Nanobody design against a Streptomyces response regulator

A loop phenylalanine, set beside a helical surface of leucines and charged side chains, was the most distinctive residue of this site on a Streptomyces response regulator transcription factor. The binder was a 115-residue nanobody, and both chains are numbered sequentially, without an antibody numbering scheme. Every structure here, and every gain, loss or lack of change in binding, was computed rather than measured.

Target sequence: MHTEDRPTPSWMAALAKVGRLTAREQEVFLLLADGPTNGEIAERLFITERTVRAHVVSILAKLGLWSRLKACLAAAAYTQTTTPTLAEAG

Starting nanobody: QVQLVESGGGLVQAGGSLRLSCAASGFTYRILAMAWYRQAPGKEREWVAAITLLSEEIKYADSVKGRFTISRDNAKNTVYLQMNSLKPEDTAVYYCYVLARREYWGQGTQVTVSA

Predicted complex (target, then binder):
Amino acid sequence: MHTEDRPTPSWMAALAKVGRLTAREQEVFLLLADGPTNGEIAERLFITERTVRAHVVSILAKLGLWSRLKACLAAAAYTQTTTPTLAEAG
Amino acid sequence: QVQLVESGGGLVQAGGSLRLSCAASGFTYRILAMAWYRQAPGKEREWVAAITLLSEEIKYADSVKGRFTISRDNAKNTVYLQMNSLKPEDTAVYYCYVLARREYWGQGTQVTVSA
Repeated sequence: MHTEDRPTPSWMAALAKVGRLTAREQEVFLLLADGPTNGEIAERLFITERTVRAHVVSILAKLGLWSRLKACLAAAAYTQTTTPTLAEAG
Repeated sequence: QVQLVESGGGLVQAGGSLRLSCAASGFTYRILAMAWYRQAPGKEREWVAAITLLSEEIKYADSVKGRFTISRDNAKNTVYLQMNSLKPEDTAVYYCYVLARREYWGQGTQVTVSA
């Protein structure tokens, strides 16, 4: 047993698991960064709110998060720690 | 900073074709979706065609299926709308839409289809 605590905040550990999300789940996850409603996500991705809810449930399960708030925090952190893709041509 | 450069609009007779382009630049976040919307006078803006970038899903409004094709150039963050068999009902201002953390809209380009 280490002399210091081992628990990593749940949403920080979630960042290592983003690769487990499907491509659609990653799209939903990345949109969570600004705390949108399910309706806003649905409109932006051209899917239904029911489908968004199913994706959020799956995202929480795959990332080991217990709440939407934690998923939003993880998404915001993930977006800031990932190098943005530069647009190569205008 | 963020720039959407639209081109390809104009006047065309019914049955004709136009190709719209929208080049996106200056984004610091990953682009998640690109789409075309249109707004005819006195009507609400409606989506026409969309492509999601990670999942690579393409969707069309029923009114344009089989006539319009959305595509993109992955290397250039450019989205296209090939519009064939144009009808007077397709007359509208067409807007480029880019989703990256938030929504970005182009200035719009006029498409006029004469009978």

That phenylalanine, target F46, lay against binder A35, A50, Y97 and the framework residues Y37 and W47. CDR1 reached target L30, L31 and T79. CDR2 hydrogen-bonded to target E27 and formed a salt bridge with R24, while CDR3 met L31, D34 and R44. Each mutant was made from, and compared with, the best design so far.

Mutant 1. Y29S with L99T was predicted to boost binding greatly. In CDR1, Y29 had rested on target T79, whereas the serine made no lasting contact. In CDR3, L99 had packed against target L31 and R44; the threonine gave up L31 but added a hydrogen bond to R44. Binder A100 and R101 also gained backbone hydrogen bonds to that arginine. A smaller, polar residue may have let CDR3 settle around R44, though neither edit was tested alone. Both were carried forward.

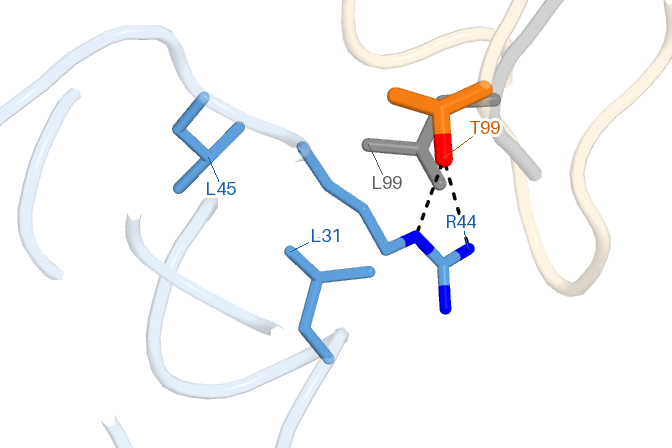
L99T beside target L31, R44 and L45, with the old side chain gray, the new one orange and target residues blue. The close-ups each come from a single predicted structure, whose polar contacts are dashed; the text counts only contacts that most of the models share.

Mutant 2. With L54P and E103D, predicted affinity fell sharply, and no reliable complex emerged. L54 in CDR2 had touched target A23 and E27 and hydrogen-bonded to E27 through its backbone, while E103 in CDR3 had lain against target R44. Proline lacks an amide hydrogen and aspartate has less reach than glutamate, so either could have been responsible. Neither was kept.

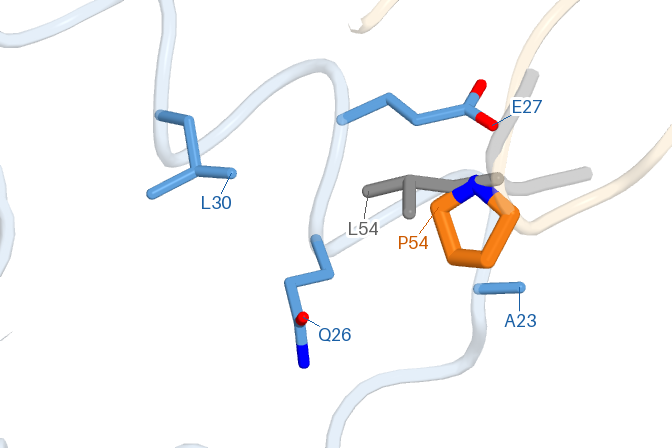
L54P with target A23, Q26, E27 and L30.

Mutant 3. L32F and T52A were predicted to diminish binding severely, leaving the nanobody without a convincing placement. L32 in CDR1 had packed on target L30 and L31, where a rigid ring may not have fitted. T52 in CDR2 had only grazed target R24, E27 and L45, so its contacts explained little. The pair was dropped.

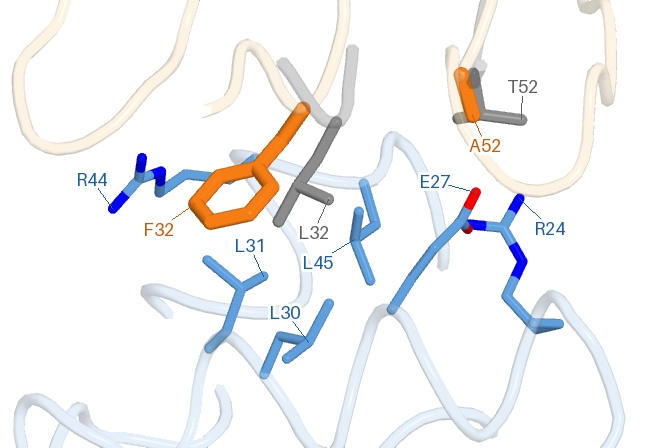
L32F and T52A near target R24, E27, L30, L31 and L45.

Mutant 4. Predicted affinity rose with L32A and T52Y. The alanine left target L30 and L31 and touched E27 instead. Where the threonine had scarcely reached the target, the tyrosine packed against E27 and L45 and hydrogen-bonded to the L45 backbone. Binder R30 gained contacts with target L30 and Y78, and binder R101 with A33, although T99 stopped packing on R44. The ring plausibly filled unused space, perhaps helped by the smaller residue at 32. This became the best design so far.

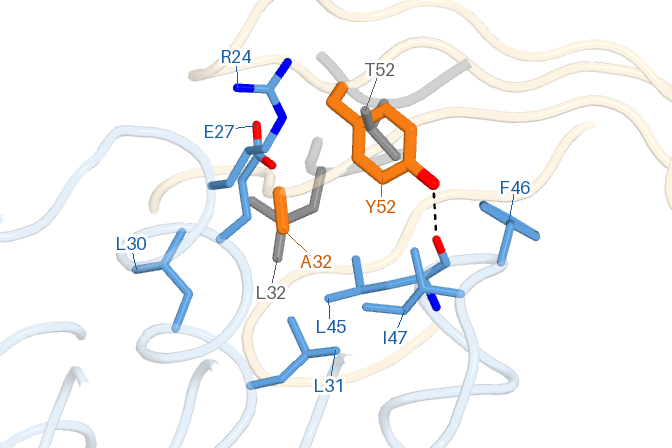
L32A and T52Y among target R24, E27, L30, L31, L45 and F46.

Mutant 5. E56G plus Y97D brought a steep fall in predicted affinity, with no dependable binding mode. E56 in CDR2 had merely brushed target E27, but Y97 in CDR3 had helped enclose target F46. Putting a carboxylate against that hydrophobic ring was the likelier cause, though glycine could also have loosened CDR2. Both edits were discarded.

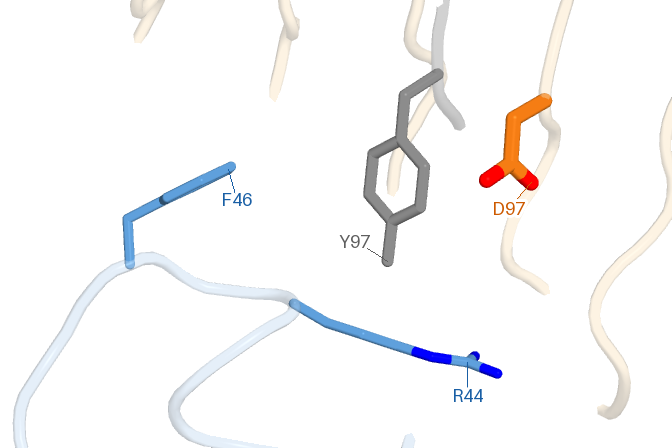
Y97D beside target R44 and F46.

Mutant 6. A32L with R101G was predicted to diminish binding greatly, and the complex could not be modelled with confidence. R101 in CDR3 had packed on target A33, D34 and A76, formed a salt bridge with D34, and hydrogen-bonded to T79 and, by its backbone, R44. Glycine could supply none of the side-chain interactions. Leucine at 32, where alanine had touched target E27, had been tolerated earlier but might now have crowded binder Y52. Neither edit stayed.

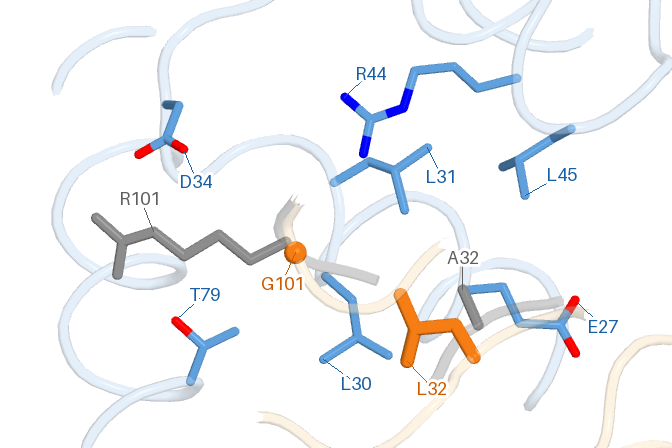
R101G and A32L laid onto the earlier pose, with target E27, L30, L31, D34, R44 and T79.

Mutant 7. For R30Q and Y97S, predicted affinity dropped a long way and no trustworthy pose remained. Binder R30 in CDR1 had lain on target L30 and hydrogen-bonded to Y78. Serine at 97 removed an aromatic neighbor of target F46 without adding charge, hinting that the ring itself mattered, though the glutamine could share the blame. The mutant was set aside.

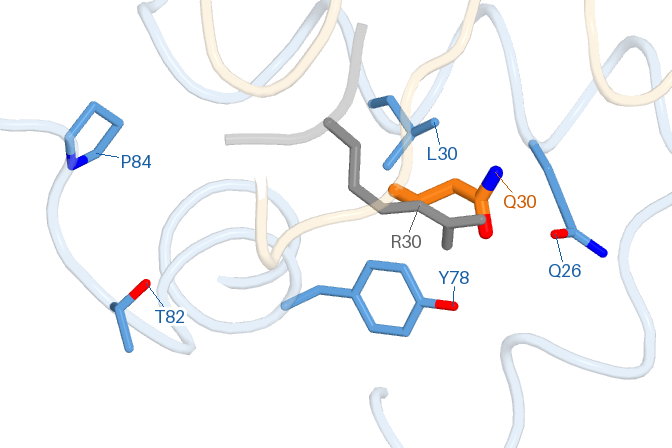
R30Q near target Q26, L30 and Y78.

Mutant 8. R30S together with A32D was predicted to diminish binding heavily, with no credible complex. Serine was probably too short to reproduce the arginine's contacts with target L30 and Y78. Aspartate replaced an alanine that had touched target E27, so repulsion between like charges was also plausible. The best design so far stood.

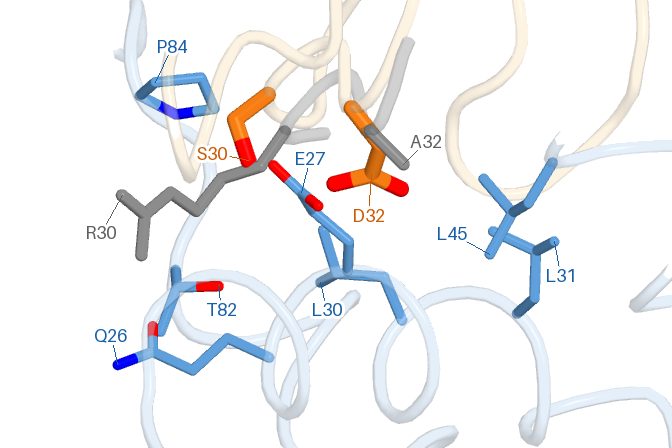
A32D and R30S laid onto the earlier pose, with target Q26, E27, L30 and L31.

Mutant 9. Predicted affinity fell steeply with R30L and S55R, and the binder's position became uncertain. Leucine could not replace the arginine's hydrogen bond to target Y78. S55 in CDR2 had nestled against target A23 and R24, bonding to E27 through both backbone and side chain. An arginine there may have been too large, and too close to target R24, to profit from the nearby acid. Neither edit was retained.

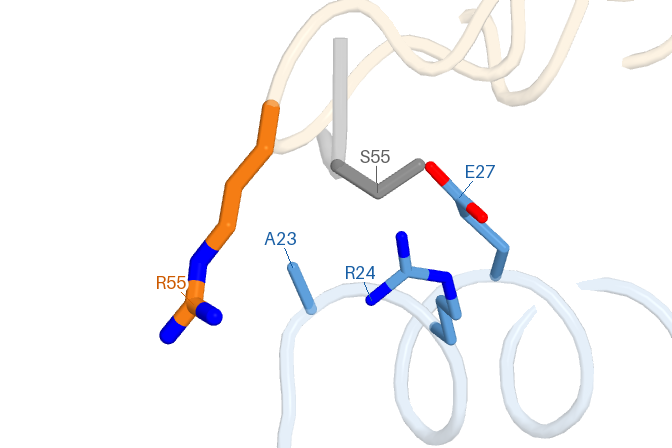
S55R laid onto the earlier pose, with target A23, R24 and E27.

Mutant 10. R30P and L53F were predicted to boost binding. The proline lost the hydrogen bond to target Y78 but packed on L30 and T79. Binder S29 now touched T79 too, and T99 regained its packing on R44. In CDR2, F53 only skimmed target E27, as the leucine had. Proline may have held CDR1 snugly against the target, although an indirect effect of the phenylalanine could not be excluded. Both were carried forward.

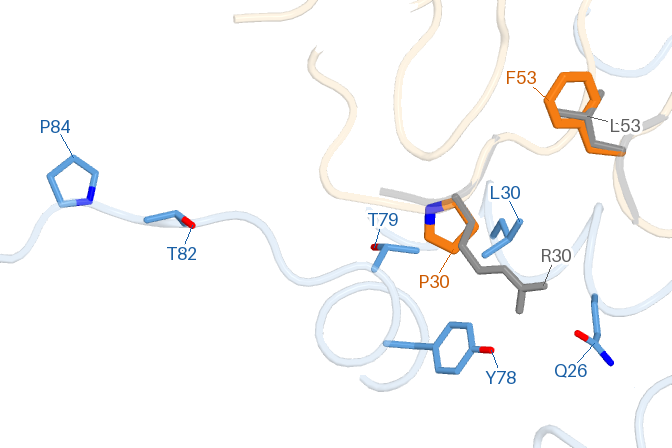
R30P and L53F with target Q26, L30, Y78 and T79.

Mutant 11. Y52E with E103Q sent predicted affinity far down, and no reliable pose was found. Y52 had by now spanned target R24, E27, L45 and F46, keeping its bond to the L45 backbone. Glutamate removed that broad surface and brought negative charge near E27, while glutamine at 103 neutralized a neighbor of target R44. Either could have hurt, and both were dropped.

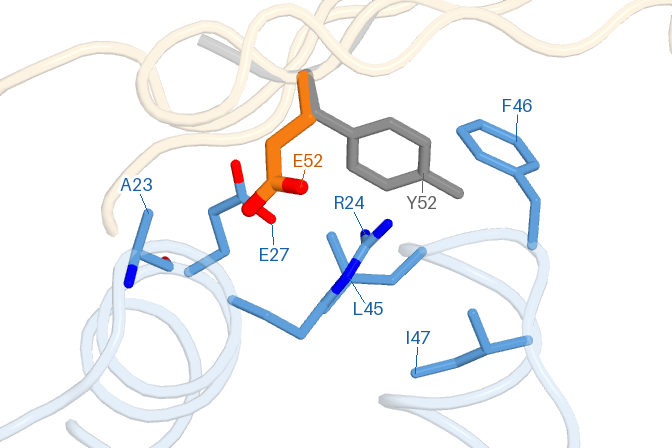
Y52E laid onto the earlier pose, with target R24, E27, L45 and F46.

Mutant 12. A35G and A100V were predicted to diminish binding markedly, leaving no convincing interface. Glycine removed the CDR1 methyl group that had touched target F46. In CDR3, A100 had bonded to target R44 through its backbone, and a branched valine may have disturbed that geometry. The best design so far was unchanged.

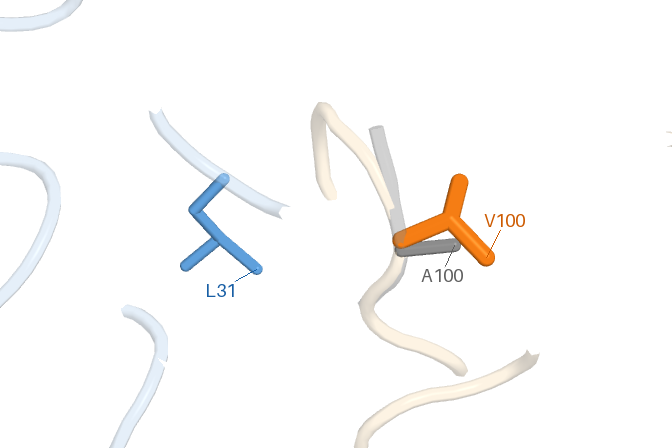
A100V laid onto the earlier pose, beside target L31.

Mutant 13. A large fall in predicted affinity followed Y52R and S55T, with no well-defined complex. Arginine replaced the ring lying across target L45 and F46 and put positive charge near R24. Threonine kept a hydroxyl, but its extra methyl may have crowded the spot where serine met target A23 and E27. Neither was adopted.

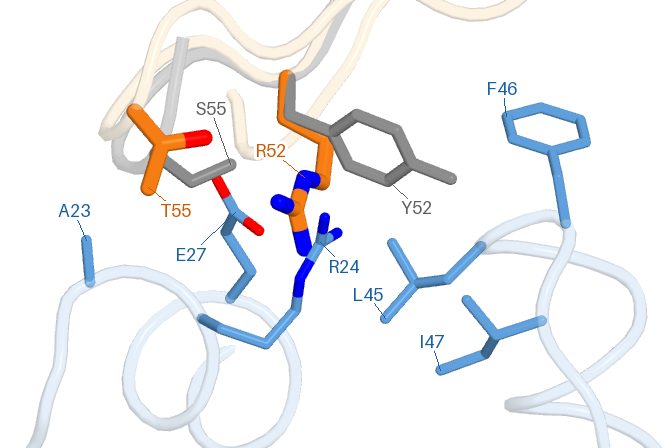
Y52R and S55T laid onto the earlier pose, with target A23, R24, E27, L45 and F46.

Mutant 14. With S29N and R101Y, predicted affinity fell. The asparagine only grazed target T79 and Q80, where serine had packed on T79. The tyrosine still lay on target A33 and D34 and kept the backbone bond to R44, but lost the D34 salt bridge and the contacts with A76. The ring seemed to replace the arginine's packing only in part, and its charge not at all. The edits were not kept.

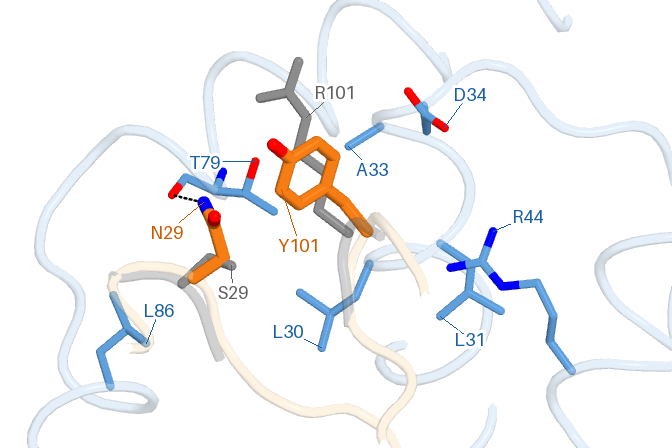
R101Y and S29N with the old binder laid onto the new pose, near target A33, D34, R44 and T79.

Mutant 15. S55A plus R101Q was predicted to diminish binding substantially. Alanine kept the backbone bond to target E27 but lost the side-chain bond and the packing on A23. Glutamine retained target A33 and the backbone bond to R44 while losing D34 and A76, and binder E103 came away from R44. Weakening the grip on both acidic residues probably explained the loss, so the best design so far remained.

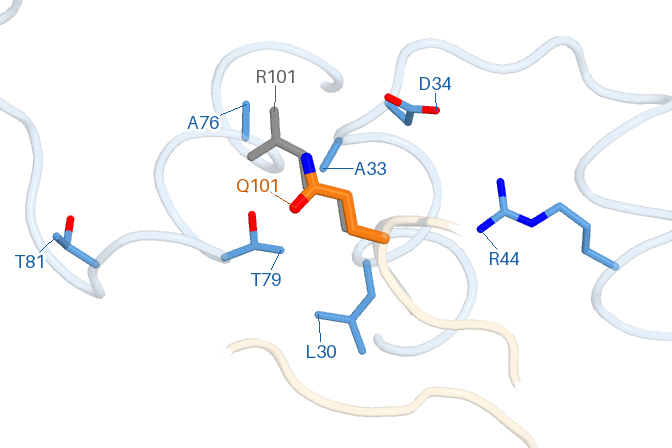
R101Q near target A33, D34, R44 and A76.

Mutant 16. Predicted affinity fell sharply with S29F and P30R. The phenylalanine touched target T79, as serine had. The restored arginine kept target L30 and regained Y78, including the hydrogen bond, but did not pack on T79. Binder A32 picked up target L31, while R101 stopped packing on A76. These exchanges did not clearly explain so large a drop, though a bulkier, less rigid CDR1 may have fitted less well. Both edits were discarded.

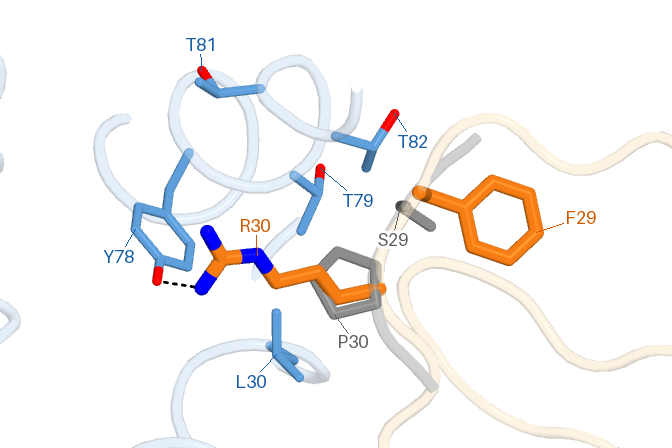
P30R and S29F with target L30, Y78 and T79.

Mutant 10 was the best overall, carrying Y29S, R30P, L32A, T52Y, L53F and L99T. Its interface was modelled with confidence, and its predicted affinity was far above that of the starting nanobody.

Final sequence: QVQLVESGGGLVQAGGSLRLSCAASGFTSPIAAMAWYRQAPGKEREWVAAIYFLSEEIKYADSVKGRFTISRDNAKNTVYLQMNSLKPEDTAVYYCYVTARREYWGQGTQVTVSA

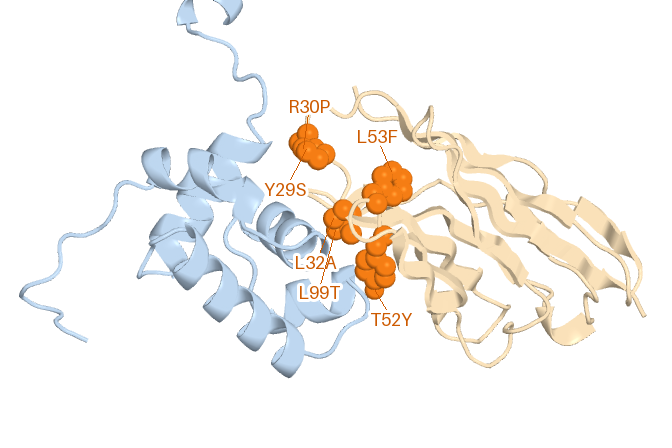
The final complex, with the target pale blue, the binder pale orange and side chains that differ from the start as orange spheres.

Because the edits came in pairs, preferences at single positions remained inferences. The predictions favored enclosing target F46 with binder Y37, W47 and Y97 and the small A35 and A50, with a tyrosine at 52 extending across target L45 and E27. Target E27 suited the backbone of binder L54 and a small hydroxyl side chain at 55, while R24 paired with binder E57. Target R44 was best met by a small polar residue at 99, the backbone of A100 and R101, and E103. Target D34 called for positive charge, supplied by binder R101 and, in the final model, R102. In CDR1, compact S29, P30 and A32 were favored against target T79, L30 and E27.

The predictions argued against stripping side chains from around target F46, placing acids near E27, and putting charge at binder 52. They also disfavored proline at binder 54, a large ring at 29 or 32, and replacing binder S55 or R101.